The target is a YbiA-like N-glycosidase from the oyster Ostrea edulis, or possibly one domain of that protein.

Target sequence: MSPMDEQEDVVAFAGQDNPLSNFFPTELKIFGATYSSAEQAFQHVKAMRSGDLNKAESISNAETALDAKRIGNQILVSDAWLDSRDEVMREILESKIKQCEEIRETLGKIKKTNILAEATWDTYWGTGLNNVGTIHTVMQRCPGQNKLGRMLDNLARQMQVNRSNSKQRSGTRASNKSTSGK

The site combines a helical face bearing L66, K69, R70 and N73, the adjoining loop I75–V77, and a loop region from T120 to N130 that includes W121. The binder is a 63-residue minibinder.

Starting sequence: QVRLGLSVEEWYRLKKQDPAAAKRRLMSSLPADTPEQRQARQNAIDTLYDAFHELDQEEERNA

Co-folded model of the target and the binder:
């Protein structure tokens, strides 16, 4: 395999079955509360920082990450939220890596040279493409910024999460489960 | 729900067949002259993309 192939090994993730996804069900204790997913935590802070207390309550009661996101998609956000959303996501993902064994195990199967990519239509957090599009498109040509994938990779490195360095583990593949970004 | 003259399924097919045309039609259909309008546009797009994700999963099951 060439050096190009190693840089083109994309681990695309989306959907509630993939621990890398914000939609993965996992209990998270952060911000003085307990959430059932990273997505619920993110949408709740979005509502609180935007002053939408009614939607914050609805998000706290949401049964699924998708329900939480659907409510959050209706929030008219504040500048305070826009200025803080990257740091909020970083804190949530850091908390998730500490508290969720499944994400640590999943990261352990992924090479440090793999590119983590949220394969969703969202162009801020995701690649702007679905799973098929993401794995067939070099990152530079994706319409989305993939901030979520980049942030996860940076955090895993900073927190020294064990990750594969071996080509024997190069079989890490894109998840076919889909997740909506934000 | 997006209500811009197309169903979610029609938007999905347009997005896949001709992404530039889909973008042009969205931008012409959703005003963004004020901060509130820009947010409403983004909220509508996010909702549509969540629906596209579900359609992607249906196609993968039926492929």
């Amino acid at each position: 395999m060439s050096p190009m192939d190693e840089q083109e090994d994309v681990v695309a993730f989306a959907g509630q079955d993939n621990p890398l996804s914000n939609f993965f069900p996992t209990e998270l204790k952060i911000f003085g509360a307990t959430y059932s997913s990273a997505e619920q935590a993110f949408q709740h802070v979005k509502a609180m920082r935007s002053g939408d207390l009614n939607k914050a309550e609805s998000i706290s009661n949401a049964e699924t990450a998708l329900d939480a996101k659907r409510i959050g998609n209706q929030i008219l956000v504040s500048d305070a939220w826009l200025d803080s959303r990257d740091e909020v996501m970083r804190e949530i993902l850091e908390s998730k890596i500490k508290q969720c064994e499944e994400i640590r195990e999943t990261l352990g199967k992924i090479k440090k040279t793999n590119i983590l990519a949220e394969a969703t239509w969202d162009t801020y957090w995701g690649t702007g493409l679905n799973n098929v599009g993401t794995i067939h498109t070099v990152m530079q040509r994706c319409p989305g910024q993939n901030k979520l994938g980049r942030m996860l990779d940076n955090l895993a490195r900073q927190m020294q999460v064990n990750r594969s360095n071996s080509k024997q583990r190069s079989g890490t593949r894109a998840s076919n489960k889909s997740t909506s970004g934000k | 729900q997006v209500r811009l003259g197309l169903s979610v399924e029609e938007w999905y097919r347009l997005k896949k067949q001709d992404p530039a045309a889909a973008k042009r039609r969205l931008m012409s259909s959703l005003p963004a002259d004020t901060p509130e309008q820009r947010q409403a546009r983004q909220n509508a797009i996010d909702t549509l993309y969540d629906a596209f994700h579900e359609l992607d999963q249906e196609e993968e099951r039926n492929a």

Initially, most contacts come from the binder's third helix. Its Q39 and N43 hydrogen-bond to the target backbone within N73–V77, while its D50 forms a salt bridge with target K69 and a hydrogen bond with N73. Binder Y49, F52 and D56, with K15 from the first helix, gather around target W121. All structures here are models, and whether a substitution strengthens, weakens or maintains binding is computed rather than measured.

The first mutant combines S7T, Y49A and Q57E, and its predicted affinity is much lower. It has no reliable bound model. Of the three original residues, only Y49 makes steady contact, lying against target W121. Losing that ring is a plausible cause, though the substitutions are not separated.

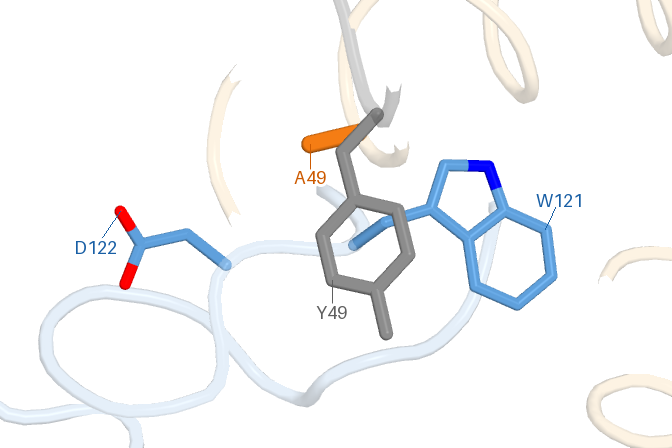
Y49A beside target W121 and D122, with the old side chain gray, the new one orange and target residues blue. In every panel, a dashed line is a polar contact in that particular model; the discussion ignores those that don't recur across predictions.

R38E, T47D and Y49F together are expected to hurt badly. Again no placement is convincing. R38 has no steady partner, T47 only grazes target N73, and phenylalanine keeps the ring of Y49, so the old contacts explain little. The added negative charge or the missing hydroxyl could matter.

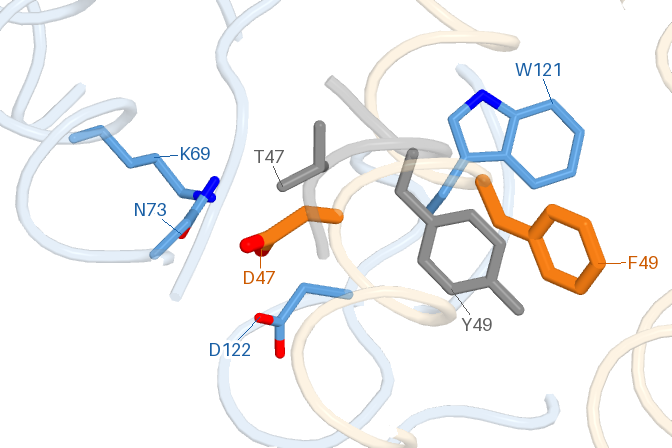
T47D and Y49F overlaid on the earlier pose, near target K69, N73, W121 and D122.

With E54R alone, predicted binding is sharply reduced. Binder E54, on the third helix, just brushes target L66, and the mutant cannot be placed with confidence. Target R70 is nearby, so replacing an acid with arginine may introduce repulsion.

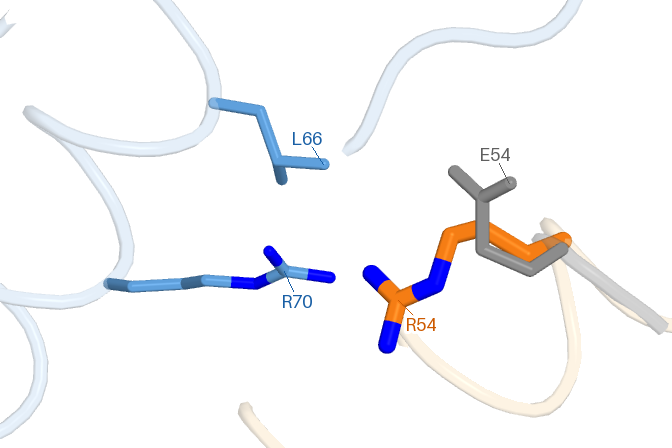
E54R overlaid on the earlier pose, near target L66 and R70.

Y49P, D50N and Q57D give a much lower predicted affinity. No dependable complex emerges. Proline removes the ring that meets target W121 and may distort the helix, while asparagine lacks the charge with which D50 pairs with target K69. Either could contribute.

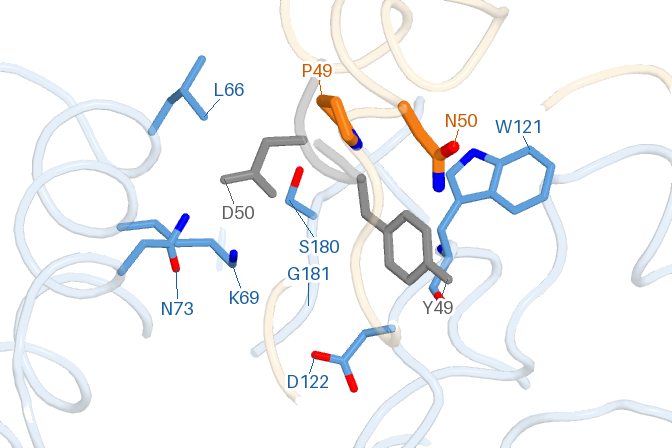
D50N and Y49P overlaid on the earlier pose, with target K69, N73, W121 and D122.

H53D is expected to help greatly. The histidine, on the third helix, makes only glancing contact with target W121. Aspartate rests against T120 and hydrogen-bonds to the W121 backbone, although binder D56 stops packing against W121. A short hydrogen-bond acceptor appears well suited to this edge of the loop. This mutant becomes the working design.

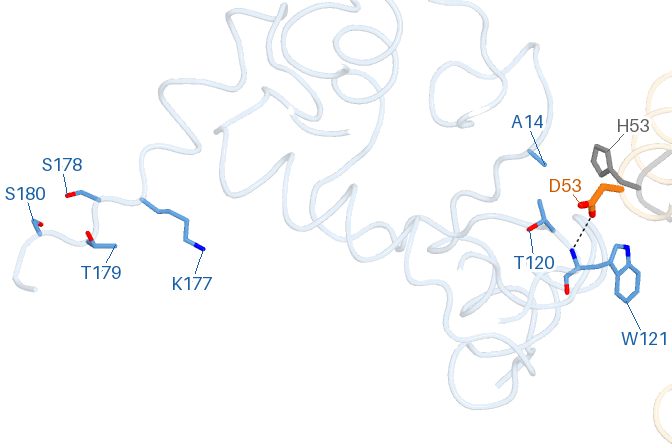
H53D with target A14, T120 and W121.

Adding K15R, D50Y and F52Y greatly reduces predicted binding. The bound arrangement becomes uncertain. Binder K15 and F52 both lie against target W121, which may not accommodate their larger replacements, and tyrosine at 50 cannot keep the salt bridge to target K69.

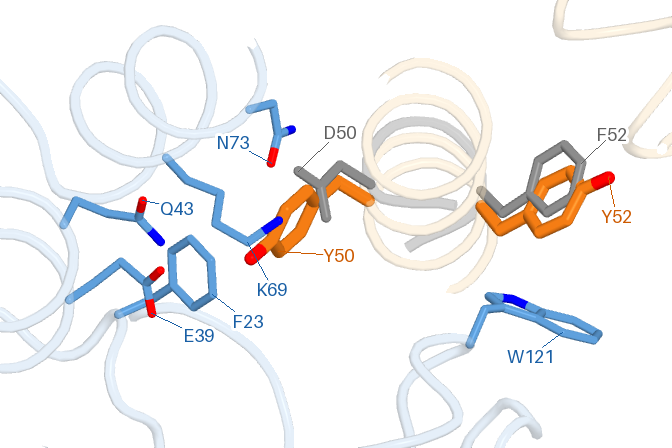
D50Y and F52Y overlaid on the earlier pose, with target K69, N73 and W121.

For Q39F, D46E and F52L, predicted affinity is far lower. Binder F39 spreads across target L76–D79 and L82 but loses glutamine's hydrogen bond to the V77 backbone. Binder E46 trades an unfavorable closeness to target D122 for a salt bridge with target K46, and L52 still meets W121. Several changes look attractive, so the contacts do not readily account for the drop, although the lost hydrogen bond is a candidate.

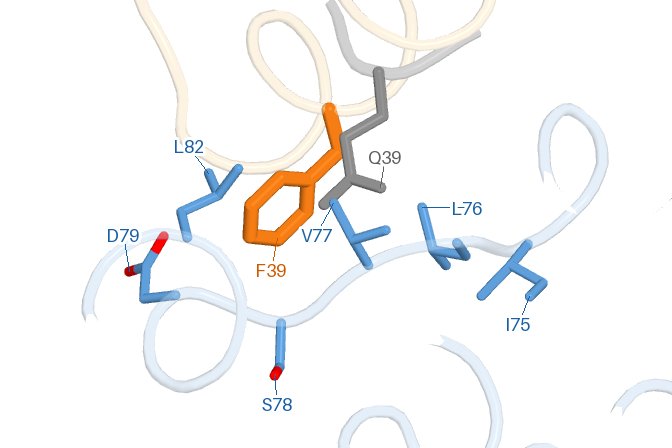
Q39F beside target I75–D79 and L82.

Q1M is expected to hurt. Neither residue at the binder's N-terminus contacts the target steadily, so the interface offers no explanation.

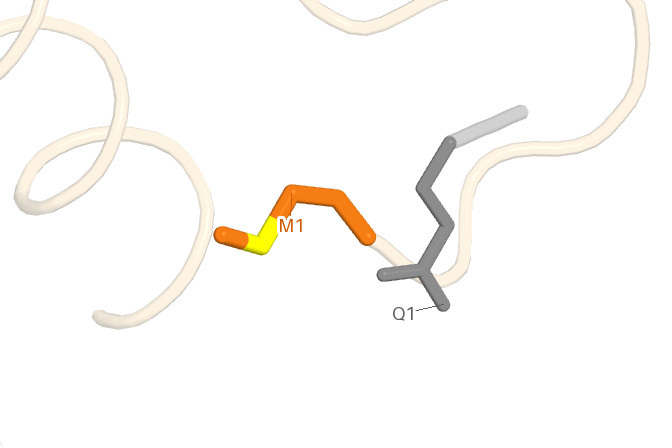
Q1M with the old binder overlaid on the new pose, and no target residue close enough to draw.

Predicted binding improves with K15M, Q42R and F52M. Both methionines keep their predecessors' contact with target W121, and R42, unlike the glutamine, lightly touches V77. The binder's second helix also engages: P19 meets target L129, while K23 lies against T123 and hydrogen-bonds to the W121 backbone. Flexible, nonpolar methionines may settle around the tryptophan in a way that allows this, but no substitution can be credited alone. All three join H53D in the working design.

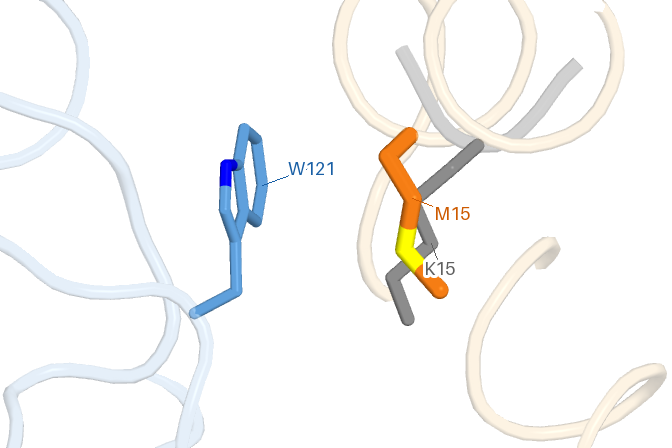
K15M beside target W121.

E60K leaves predicted binding essentially unchanged. Binder E60 only skims target N131, and lysine finds no steady partner, suggesting that charge matters little at this margin. The working design keeps E60.

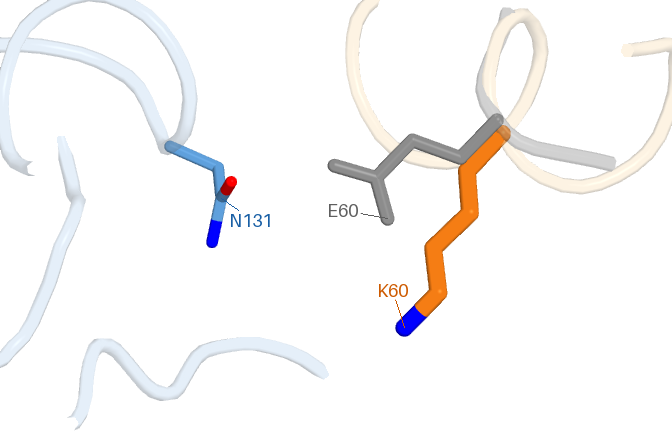
E60K near target N131.

The combination K16T, Y49V and D50E lowers predicted affinity. The binder shifts, and T16 retains little of lysine's contact with target W121. V49 still meets W121 and D122, so a ring at 49 is not required for a bound model. E50 leaves target K69 and N73 to lie against L66 and form a salt bridge with R70. Binder Y12 gains contacts with W121 and N130, apparently without making up for those lost by P19 and K23.

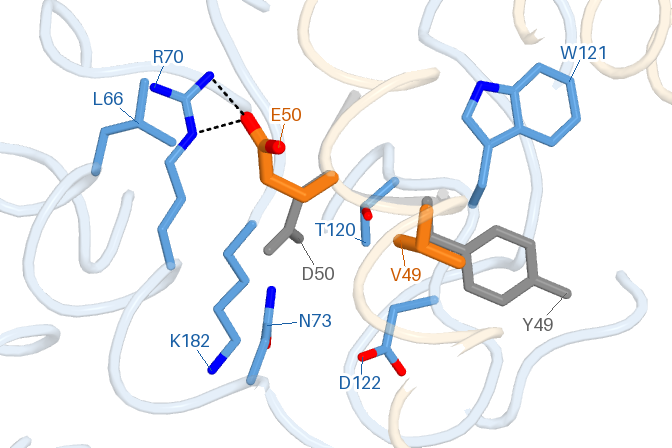
Y49V and D50E among target L66, R70, N73, T120, W121 and D122.

Predicted binding is reduced by Q39H. Histidine keeps the hydrogen bond to the target V77 backbone but packs against L82 in place of L76. Farther along the helix, binder D53 switches its hydrogen bond from the W121 backbone to T120. The V77 bond alone thus seems insufficient, and glutamine's slender shape may fit this loop better than a ring.

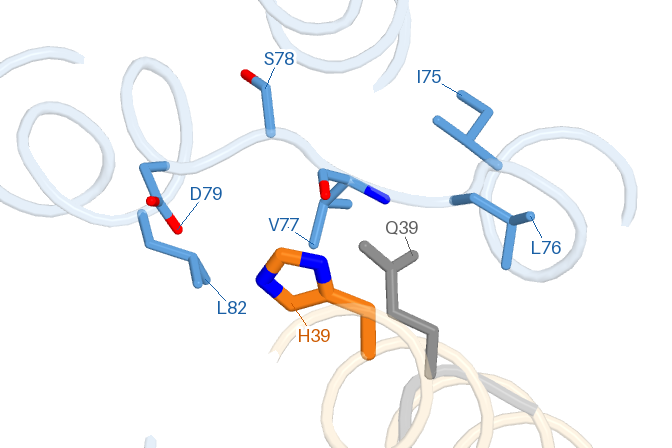
Q39H beside target I75–D79 and L82.

K16D, D46E and E54H are expected to hurt considerably. D16 has only slight contact with target W121, where lysine packs. Binder E46 again pairs with target K46, this time remaining close to the like-charged D122. In the working design, E54 lies against target L66 and forms a salt bridge with R70, and histidine loses both, consistent with the preference for an acid suggested by E54R. The hydrogen bonds from binder K23 to W121 and from D56 to N130 also disappear.

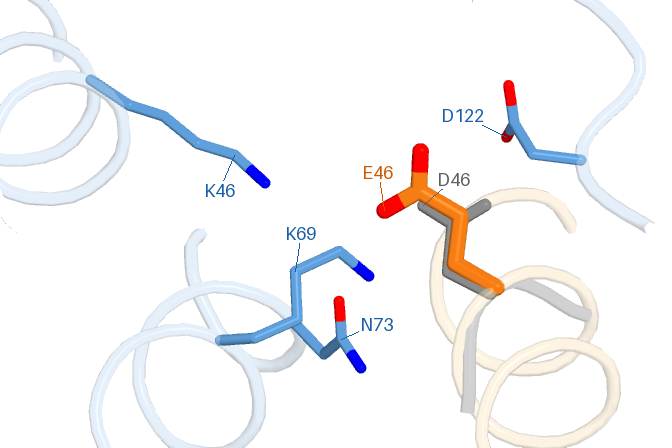
D46E among target K46, K69, N73 and D122.

Predicted affinity is lower with K16E, D50L and Q57E. E16 leaves target W121, and position 57 remains peripheral. L50 lies against target L66, K69 and R70 but cannot form aspartate's salt bridge or hydrogen bond. Binder Y12 and T47 gain hydrogen bonds, while K23 loses two and P19 parts from target L129. All three mutants that replace K16 lose the bond from K23 to W121, which hints that K16 supports this arrangement, though it is never changed alone.

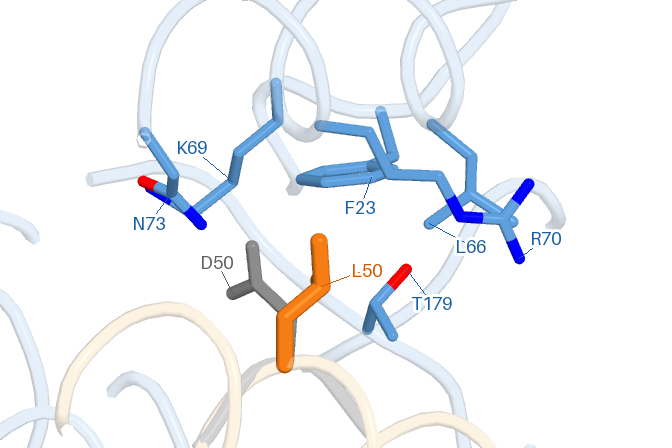
D50L among target L66, K69, R70 and N73.

D53E reduces predicted binding. Glutamate still rests against target T120 but loses the hydrogen bond to the W121 backbone, even as binder Y12 gains contact with W121. Since the charge is the same, the extra methylene probably puts the carboxylate out of position.

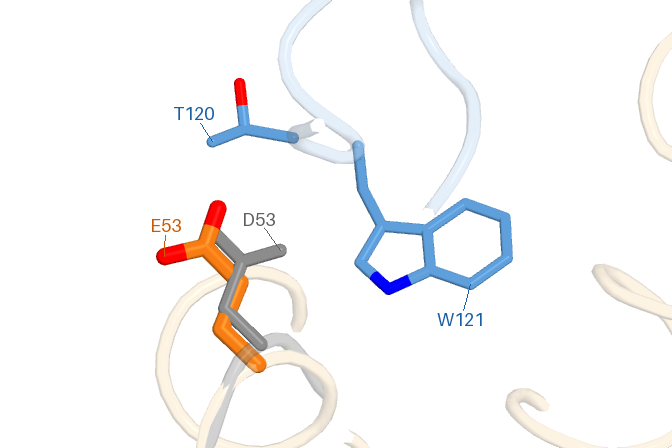
D53E beside target T120 and W121.

The best design overall carries K15M, Q42R, F52M and H53D. Its predicted binding is much improved over the start, and its interface is modelled with confidence.

Final sequence: QVRLGLSVEEWYRLMKQDPAAAKRRLMSSLPADTPEQRQARRNAIDTLYDAMDELDQEEERNA

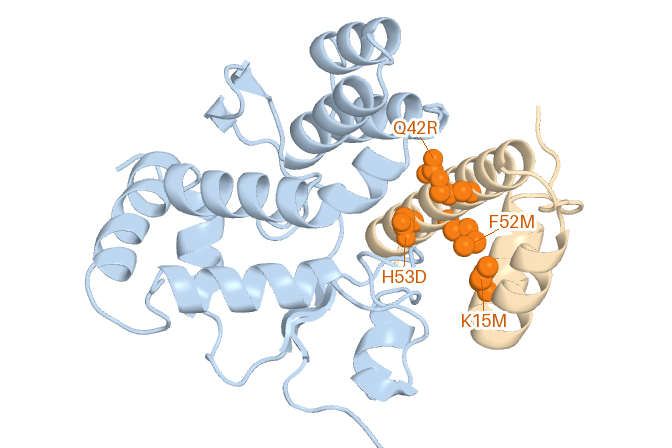
The final complex, with the target pale blue, the binder pale orange and side chains that differ from the start shown as orange spheres.

The predictions favor a binder that surrounds target W121 with nonpolar surface, supplied here by M15, Y49, M52 and the aliphatic part of K16, although these preferences rest on combined substitutions. Around that tryptophan, binder D53 and K23 bond to the target backbone, D56 bonds to W121 and N130, and P19 covers L129. The clearest preference is for aspartate at 53, over both histidine and glutamate. Binder acids at 50 and 54 complement target K69 and R70, and the amides Q39 and N43 suit the exposed backbone from N73 to V77.

The same predictions argue against a positive charge at 54, a ring at 39 and a longer acid at 53. More tentatively, they discourage replacing K16, Y49 or D50, or lengthening D46 to glutamate. Additional packing or a new salt bridge is not enough to raise predicted affinity in the mutants that also give up established backbone hydrogen bonds.